# A nanobody against a Mycoplasmatota ABM domain-containing protein

The target is an ABM domain-containing protein from Mycoplasmatota, possibly one domain of a longer chain. All structures and binding outcomes here come from computation, with nothing measured.

Target sequence: MIFVKATTYVINPEKMKPFLDYLYVLTKKTRMLEMNLSFEYGIQEDDKVVLVERWSTEKDCQDYLRNPEFKEEIETLEKMSKKVINLYQFTTIK

Starting nanobody: EVQLVESGGGLVQPGGSLRLSCTTSTSLDNVSYMGWYRQAPGKQRELVASIINSYYISYADSMKGRFTISRDNARNTVFLEMNNLTTEDTAVYYCNALAMLSPNTSQFYWGQGTQVTVSS

A model of the two together, with the target as the first chain:
């Protein structure tokens, strides 16, 4: 069983490049965590970035969000966004 | 291999100021990220400030207005200016960089740290 989370960030087009530069760094950092199983993103339309995360457990994702090495940078992505949409999250059955 | 060397730490009284330096062995044109982190005894390491390329800067909320990150490309150095220091700022400060080794390969590097002690 693993935890899956998908987020849409709605971005002003003029802020897209700095947003993606920032997300690239966060991705490289996040993938270093052993409990992170995947951390992938793509552009949807010209103003949205969809991030899909997979974690060993929901607790591991929650611990990541509170981790002082990461939390400020996670919050910065949200601040760079016009809107942040939780698309879905769930724990897989198998 | 990229090397990072921190300097500028030391003992300072509350309300004082310090400027930390992190000098890289590669051109900052090859460094897409520089971050300052700190770790106090018994606490988790935390982000203090970061700069992505030369234009996007982030600060931890508790450091906003007191700390300033900046780059000097000519000297391959990133600075952290720290003002209005309190005892809660006592920690080892580390620089961290994401440096490009080749067009498709980048790697994180850490310095060995510099001690900052704020006490009366």
């Amino acid at each position: 069983m693993i935890f899956v989370k998908a987020t849409t960030y709605v971005i002003n087009p003029e802020k897209m490049k700095p947003f993606l530069d920032y997300l690239y760094v966060l991705t490289k950092k996040t993938r270093m965590l052993e409990m992170n199983l995947s951390f992938e993103y793509g552009i949807q339309e010209d103003d949205k970035v969809v991030l899909v995360e997979r974690w060993s457990t929901e607790k591991d994702c929650q611990d990541y969000l509170r981790n002082p090495e990461f939390k400020e940078e996670i919050e910065t992505l949200e601040k760079m966004s016009k809107k942040v949409i939780n698309l879905y999250q769930f724990t897989t059955i198998k | 291999e990229v090397q990072l060397v921190e300097s500028g730490g030391g003992l300072v009284q509350p309300g004082g100021s310090l400027r930390l330096s992190c000098t890289t062995s590669t051109s900052l044109d090859n460094v897409s990220y520089m971050g300052w982190y700190r770790q106090a005894p018994g606490k988790q390491r935390e982000l203090v400030a970061s700069i992505i390329n030369s234009y996007y800067i982030s600060y931890a909320d508790s450091m906003k207005g007191r700390f300033t990150i900046s780059r000097d490309n000519a000297r391959n150095t990133v600075f952290l200016e720290m003002n209005n220091l309190t005892t809660e700022d006592t920690a080892v400060y580390y620089c961290n960089a994401l440096a490009m080794l080749s067009p498709n390969t980048s790697q994180f590097y850490w310095g060995q740290g510099t001690q900052v002690t704020v006490s009366s």

Residues are numbered sequentially along each chain, without an antibody numbering scheme. The nanobody lies across a mostly helical surface. Its CDR2 meets the target's Asp21, Tyr22 and Thr76, its CDR3 covers Tyr24, Lys28 and Lys29, and CDR1 reaches Val25 and Glu73. Its framework rests against the target's Pro68 and Glu69. Each variant is built on the parent, the best design so far, and compared with it.

## CDR2 and the neighboring loops

The first variant combines Ser50Ala, Tyr56Phe and Leu98Gly. In the parent, Ser50 hydrogen-bonds to target Glu73, Tyr56 packs against target Tyr22 and Met80, and Leu98 against target Tyr24 and Lys28. Predicted affinity falls, and the pose changes. Ala50 meets target Val25, Phe56 has no stable partner, and Gly98 only grazes target Met32. The three effects cannot be separated.

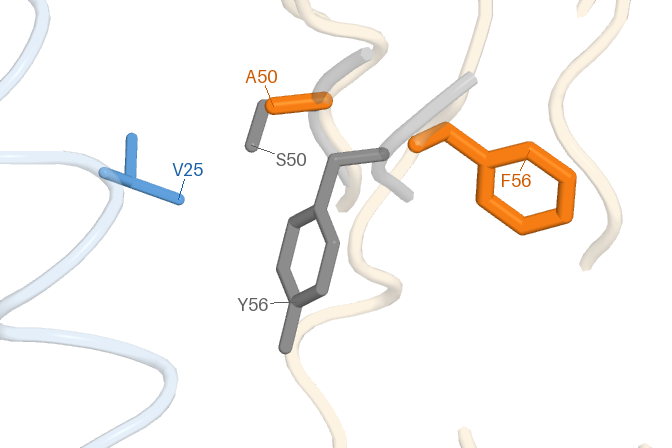
Tyr56Phe and Ser50Ala, with the old binder laid onto the new pose, show old side chains in gray, new ones in orange and target Val25 in blue. These views use one predicted model apiece and draw its polar contacts as dashes; a bond that most other predictions lack is treated as absent in the text.

Ser50Asp alone replaces the hydroxyl that bonds to target Glu73. The variant is predicted to bind far worse and has no reliable pose. A carboxylate probably repels the glutamate that serine could donate a hydrogen bond to.

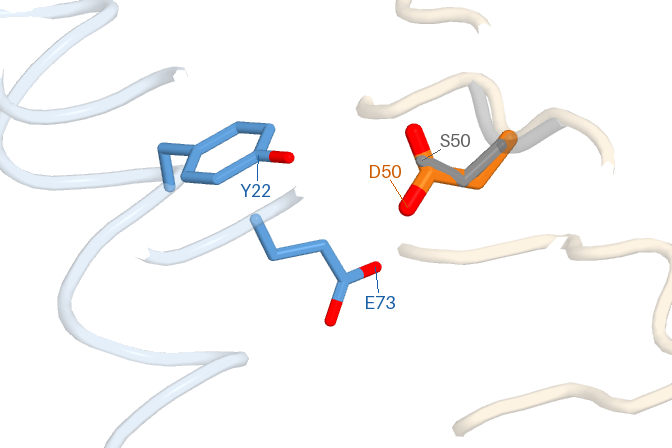
Ser50Asp is overlaid on the parent's pose beside target Tyr22 and Glu73.

Next come Tyr33Phe, Ile52Phe and Tyr55Ser. Tyr33 packs on target Val25 and bonds to Glu73, Ile52 lies against target Asp21, Tyr22 and Val25, and Tyr55 bonds to target Asp21. The set is computed to be unfavorable. Both phenylalanines keep the earlier packing partners, but Phe33 cannot bond to Glu73, which picks up binder Tyr37. Ser55 makes no lasting contact, and binder Asn53 also releases Asp21. The missing hydroxyl at 33 may contribute, though it is not isolated.

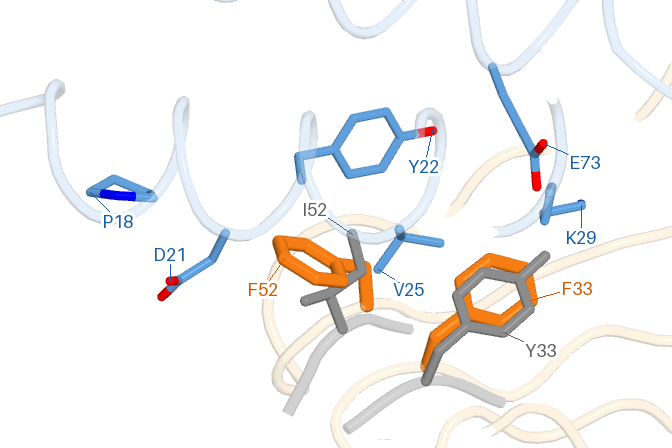
Ile52Phe and Tyr33Phe appear with target Asp21, Tyr22, Val25 and Glu73.

Ser58Asn, Ser106Asn and Phe108Asp replace a hydrogen bond to target Thr76, a faint contact with Tyr24 and Lys28, and packing on Lys28 and Lys29, respectively. This variant is predicted to bind worse, in a different pose. Asn58 brushes target Pro18 and Asp21, Asn106 bonds to the target backbone at Glu78, Ser81 and Lys82, and Asp108 forms a salt bridge with target Lys15. These polar contacts apparently do not make up for the original arrangement.

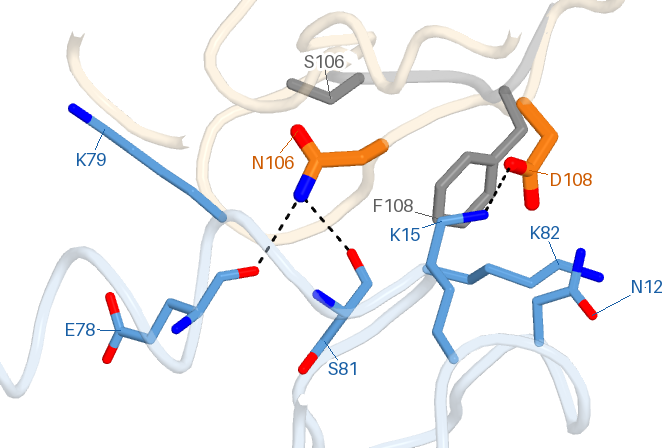
Phe108Asp and Ser106Asn are shown near target Lys15, Glu78, Ser81 and Lys82, with the old binder laid onto the new pose.

Tyr55Ser, Tyr56Glu and Phe108Leu together remove rings that contact target Asp21, Tyr22 and Met80, and Lys28 and Lys29. Predicted affinity falls sharply, leaving no dependable pose. Lost packing is a plausible cause, but no single substitution can be blamed.

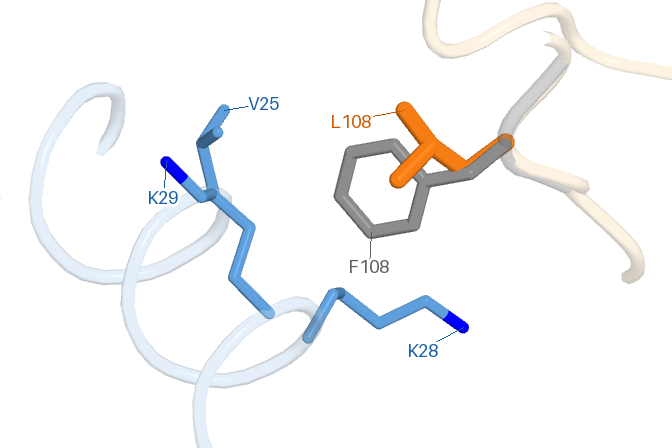
Phe108Leu is overlaid on the parent's pose by target Val25, Lys28 and Lys29.

## CDR1, CDR3 and the surface around target Val25

Tyr33Ile changes only the residue spanning target Val25 and Glu73. It is computed to be strongly unfavorable, and the placement becomes uncertain. Isoleucine is hydrophobic but likely lacks the reach, as well as the hydroxyl, to serve both partners.

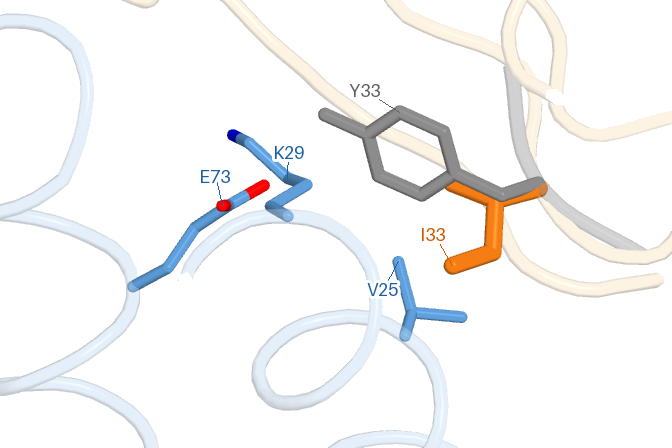
Tyr33Ile is laid onto the parent's pose near target Val25, Lys29 and Glu73.

Ser106Tyr enlarges a residue that only skims target Tyr24 and Lys28. Predicted affinity is essentially unchanged, so the parent stays. The tyrosine skims the same residues, suggesting a peripheral position.

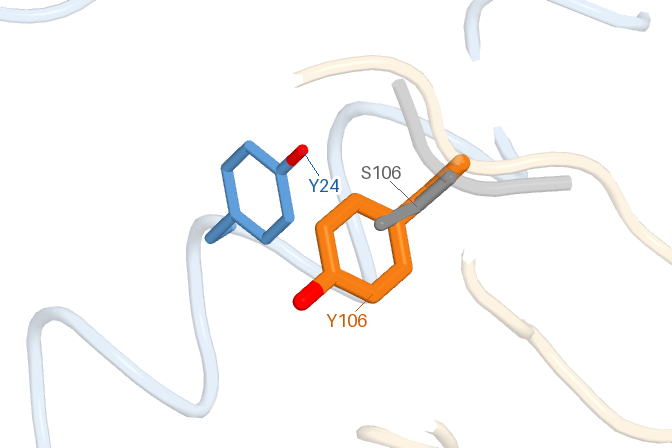
Ser106Tyr appears beside target Tyr24.

Tyr33Arg puts a positive charge in place of the ring that contacts target Val25 and Glu73. The variant is predicted to bind much worse, with no trustworthy pose. Arginine could in principle pair with Glu73, but it may pack poorly on Val25 and be repelled by nearby target Lys29.

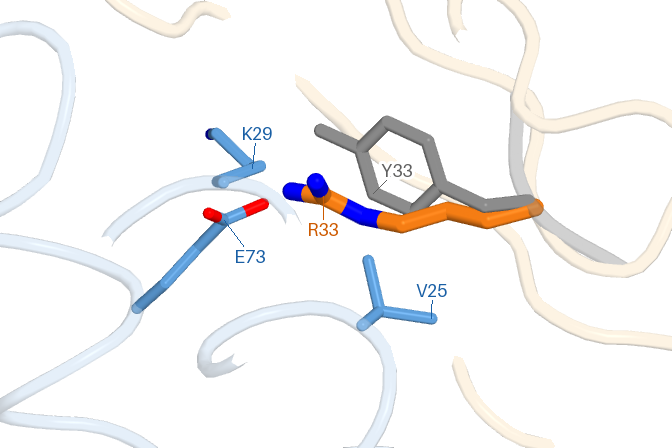
Tyr33Arg is laid onto the parent's pose among target Val25, Lys29 and Glu73.

Tyr33Trp, Ser106Glu and Phe108Gln alter the same Val25 and Glu73 contact, the peripheral serine, and the ring against target Lys28 and Lys29. Predicted affinity drops steeply, and no pose is well supported. Tryptophan may fit badly and glutamine offers less nonpolar surface, but their shares are unknown.

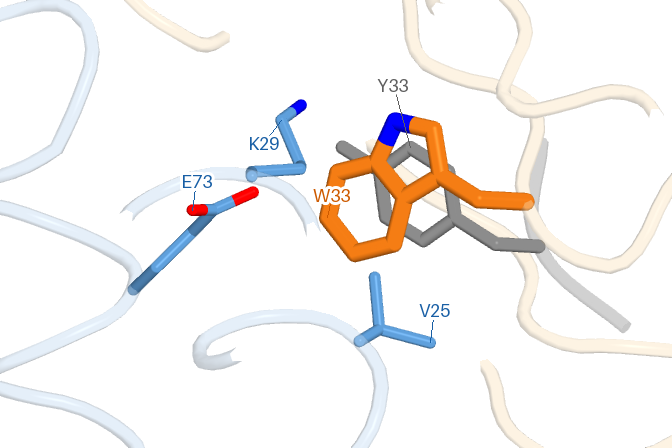
Tyr33Trp is shown with target Val25, Lys29 and Glu73.

Leu98Phe, Ser106Lys and Phe108Asn rework the CDR3 residues facing target Tyr24, Lys28 and Lys29. The combination is computed to be highly unfavorable and yields no clear placement. Reshaped packing and an added positive charge near the lysines could both contribute.

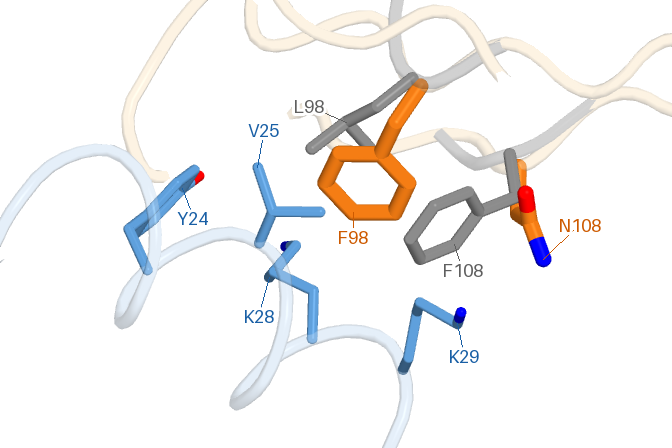
Leu98Phe and Phe108Asn are overlaid on the parent's pose by target Tyr24, Val25, Lys28 and Lys29.

Leu98Thr alone shortens the side chain lying on target Tyr24 and Lys28. It is predicted to bind far worse, without a settled pose. Threonine is probably too short and polar to cover this patch.

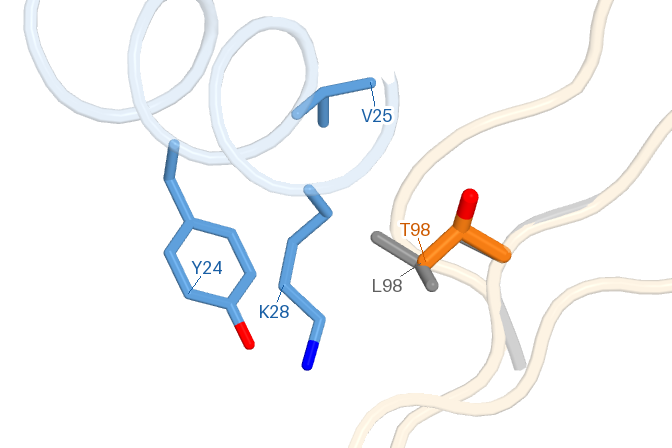
Leu98Thr is laid onto the parent's pose near target Tyr24, Val25 and Lys28.

Phe108Val trims the ring resting on target Lys28 and Lys29. Predicted affinity falls. Val108 keeps Lys28 but loses Lys29, while binder Leu98 gains target Val25 and binder Tyr56 leaves target Tyr22. A broad ring seems better able to span the nonpolar stems of both lysines.

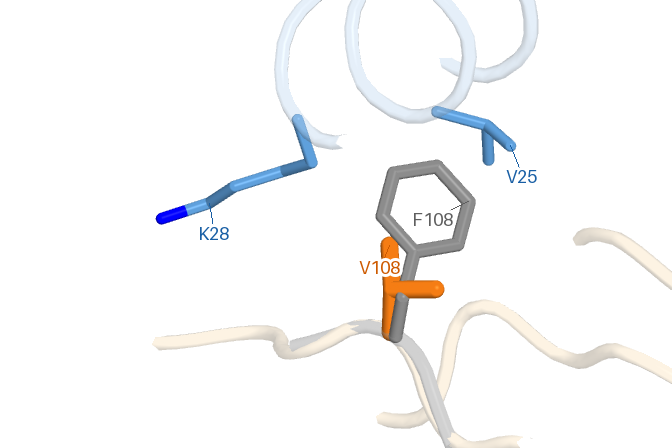
Phe108Val is shown with target Val25 and Lys28, the old binder laid onto the new pose.

Tyr33Phe, Ser50Arg and Leu98Ile change both hydroxyls that bond to target Glu73, along with the leucine on target Tyr24 and Lys28. The result is computed to be very unfavorable, and no pose is convincing. Arginine may crowd the space that serine fits, though the other substitutions could matter as much.

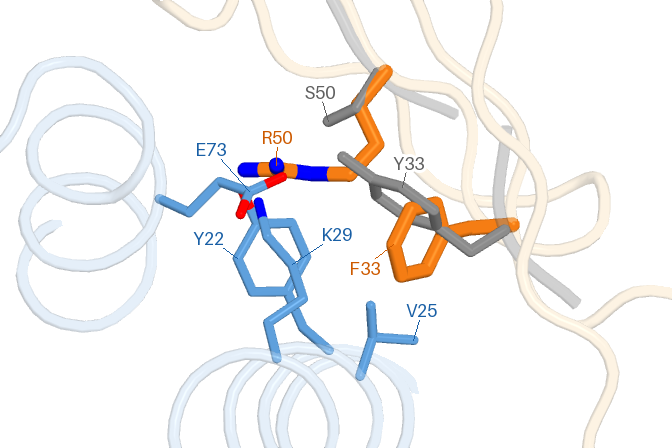
Tyr33Phe and Ser50Arg are overlaid on the parent's pose with target Tyr22, Val25, Lys29 and Glu73.

## CDR2 around target Asp21 and Tyr22

Tyr55Gly removes a side chain that hydrogen-bonds to target Asp21. The variant is predicted to bind better and becomes the parent. Gly55 has no persistent contact, and binder Asn53 loses Asp21, but binder Ser50 gains a bond to target Tyr22 and Leu98 gains packing on target Val25. Glycine's flexibility may let the loop settle differently. Serine here was tried only alongside other substitutions, so its own effect is unknown.

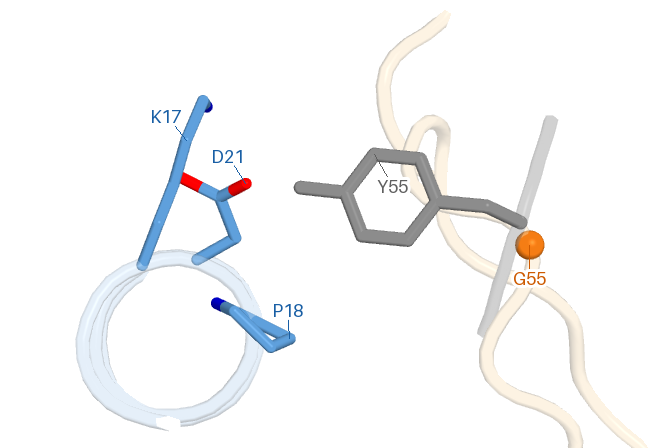
Tyr55Gly appears with target Lys17, Pro18 and Asp21.

Ser58Val replaces a serine that now bonds to target Tyr22 and Thr76. Predicted affinity rises, and the substitution is carried forward. Val58 packs against target Tyr22, Glu72, Glu73 and Thr76. Filling the space between the ring and the nonpolar parts of these side chains probably outweighs the lost hydrogen bonds.

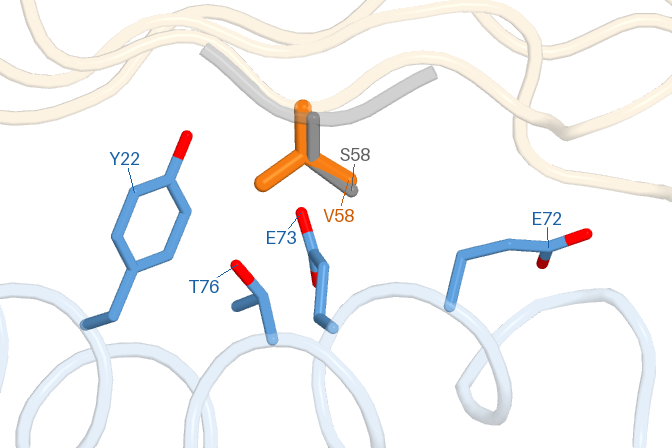
Ser58Val is shown among target Tyr22, Glu72, Glu73 and Thr76.

Ile52Thr, Ile57Pro and Gln107Arg come together. In this parent, Ile52 packs on target Pro18 and Tyr22, Ile57 grazes Tyr22, and Gln107 has no regular partner. The set is computed to be favorable and is kept. Thr52 packs on target Asp21 and Tyr22, while Pro57 and Arg107 make no more contact than their predecessors. Binder Ile51 gains a backbone hydrogen bond to target Tyr22, binder Ser54 bonds to target Asp21, and Leu98 loses target Lys28. A reshaped CDR2 could explain the gain, but no one substitution earns the credit.

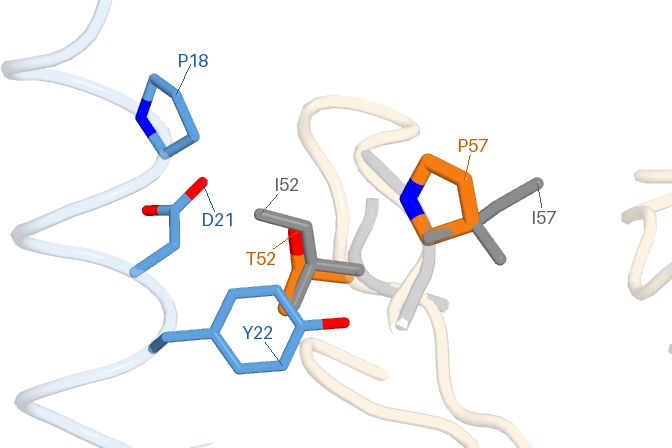
Ile52Thr and Ile57Pro appear beside target Pro18, Asp21 and Tyr22.

## The resulting interface

The best design carries Ile52Thr, Tyr55Gly, Ile57Pro, Ser58Val and Gln107Arg. It is predicted to bind far better than the start, with a confidently modelled interface.

Final nanobody: EVQLVESGGGLVQPGGSLRLSCTTSTSLDNVSYMGWYRQAPGKQRELVASITNSGYPVYADSMKGRFTISRDNARNTVFLEMNNLTTEDTAVYYCNALAMLSPNTSRFYWGQGTQVTVSS

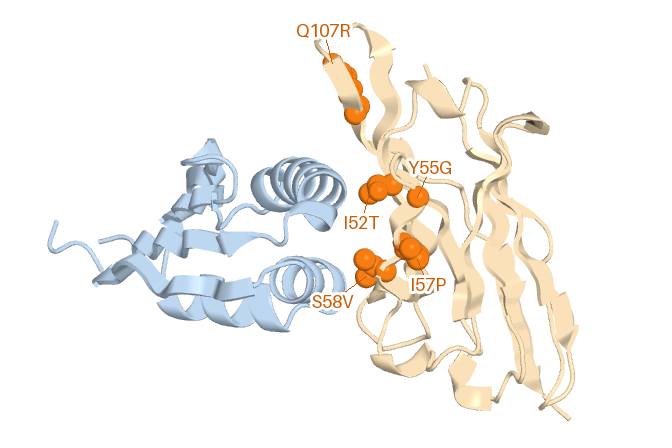
The final complex has the target in pale blue, the binder in pale orange and side chains that differ from the start as orange spheres.

The predictions favor tyrosine at binder position 33, packing on target Val25, and a small hydroxyl at 50, with both bonding to target Glu73. They favor Leu98 and a broad ring at 108 over the target's Tyr24, Val25, Lys28 and Lys29. Around target Tyr22, they favor glycine at 55 and compact, nonpolar valine at 58, with Tyr56 retained and Thr52, Pro57 and Arg107 supported only as a group. The framework contacts with target Pro68 and Glu69 are present in the final design but untested, and position 106 tolerates tyrosine without gain.

The predictions argue against an acid at 50, an aliphatic or positive side chain at 33, and smaller residues at 98 or 108.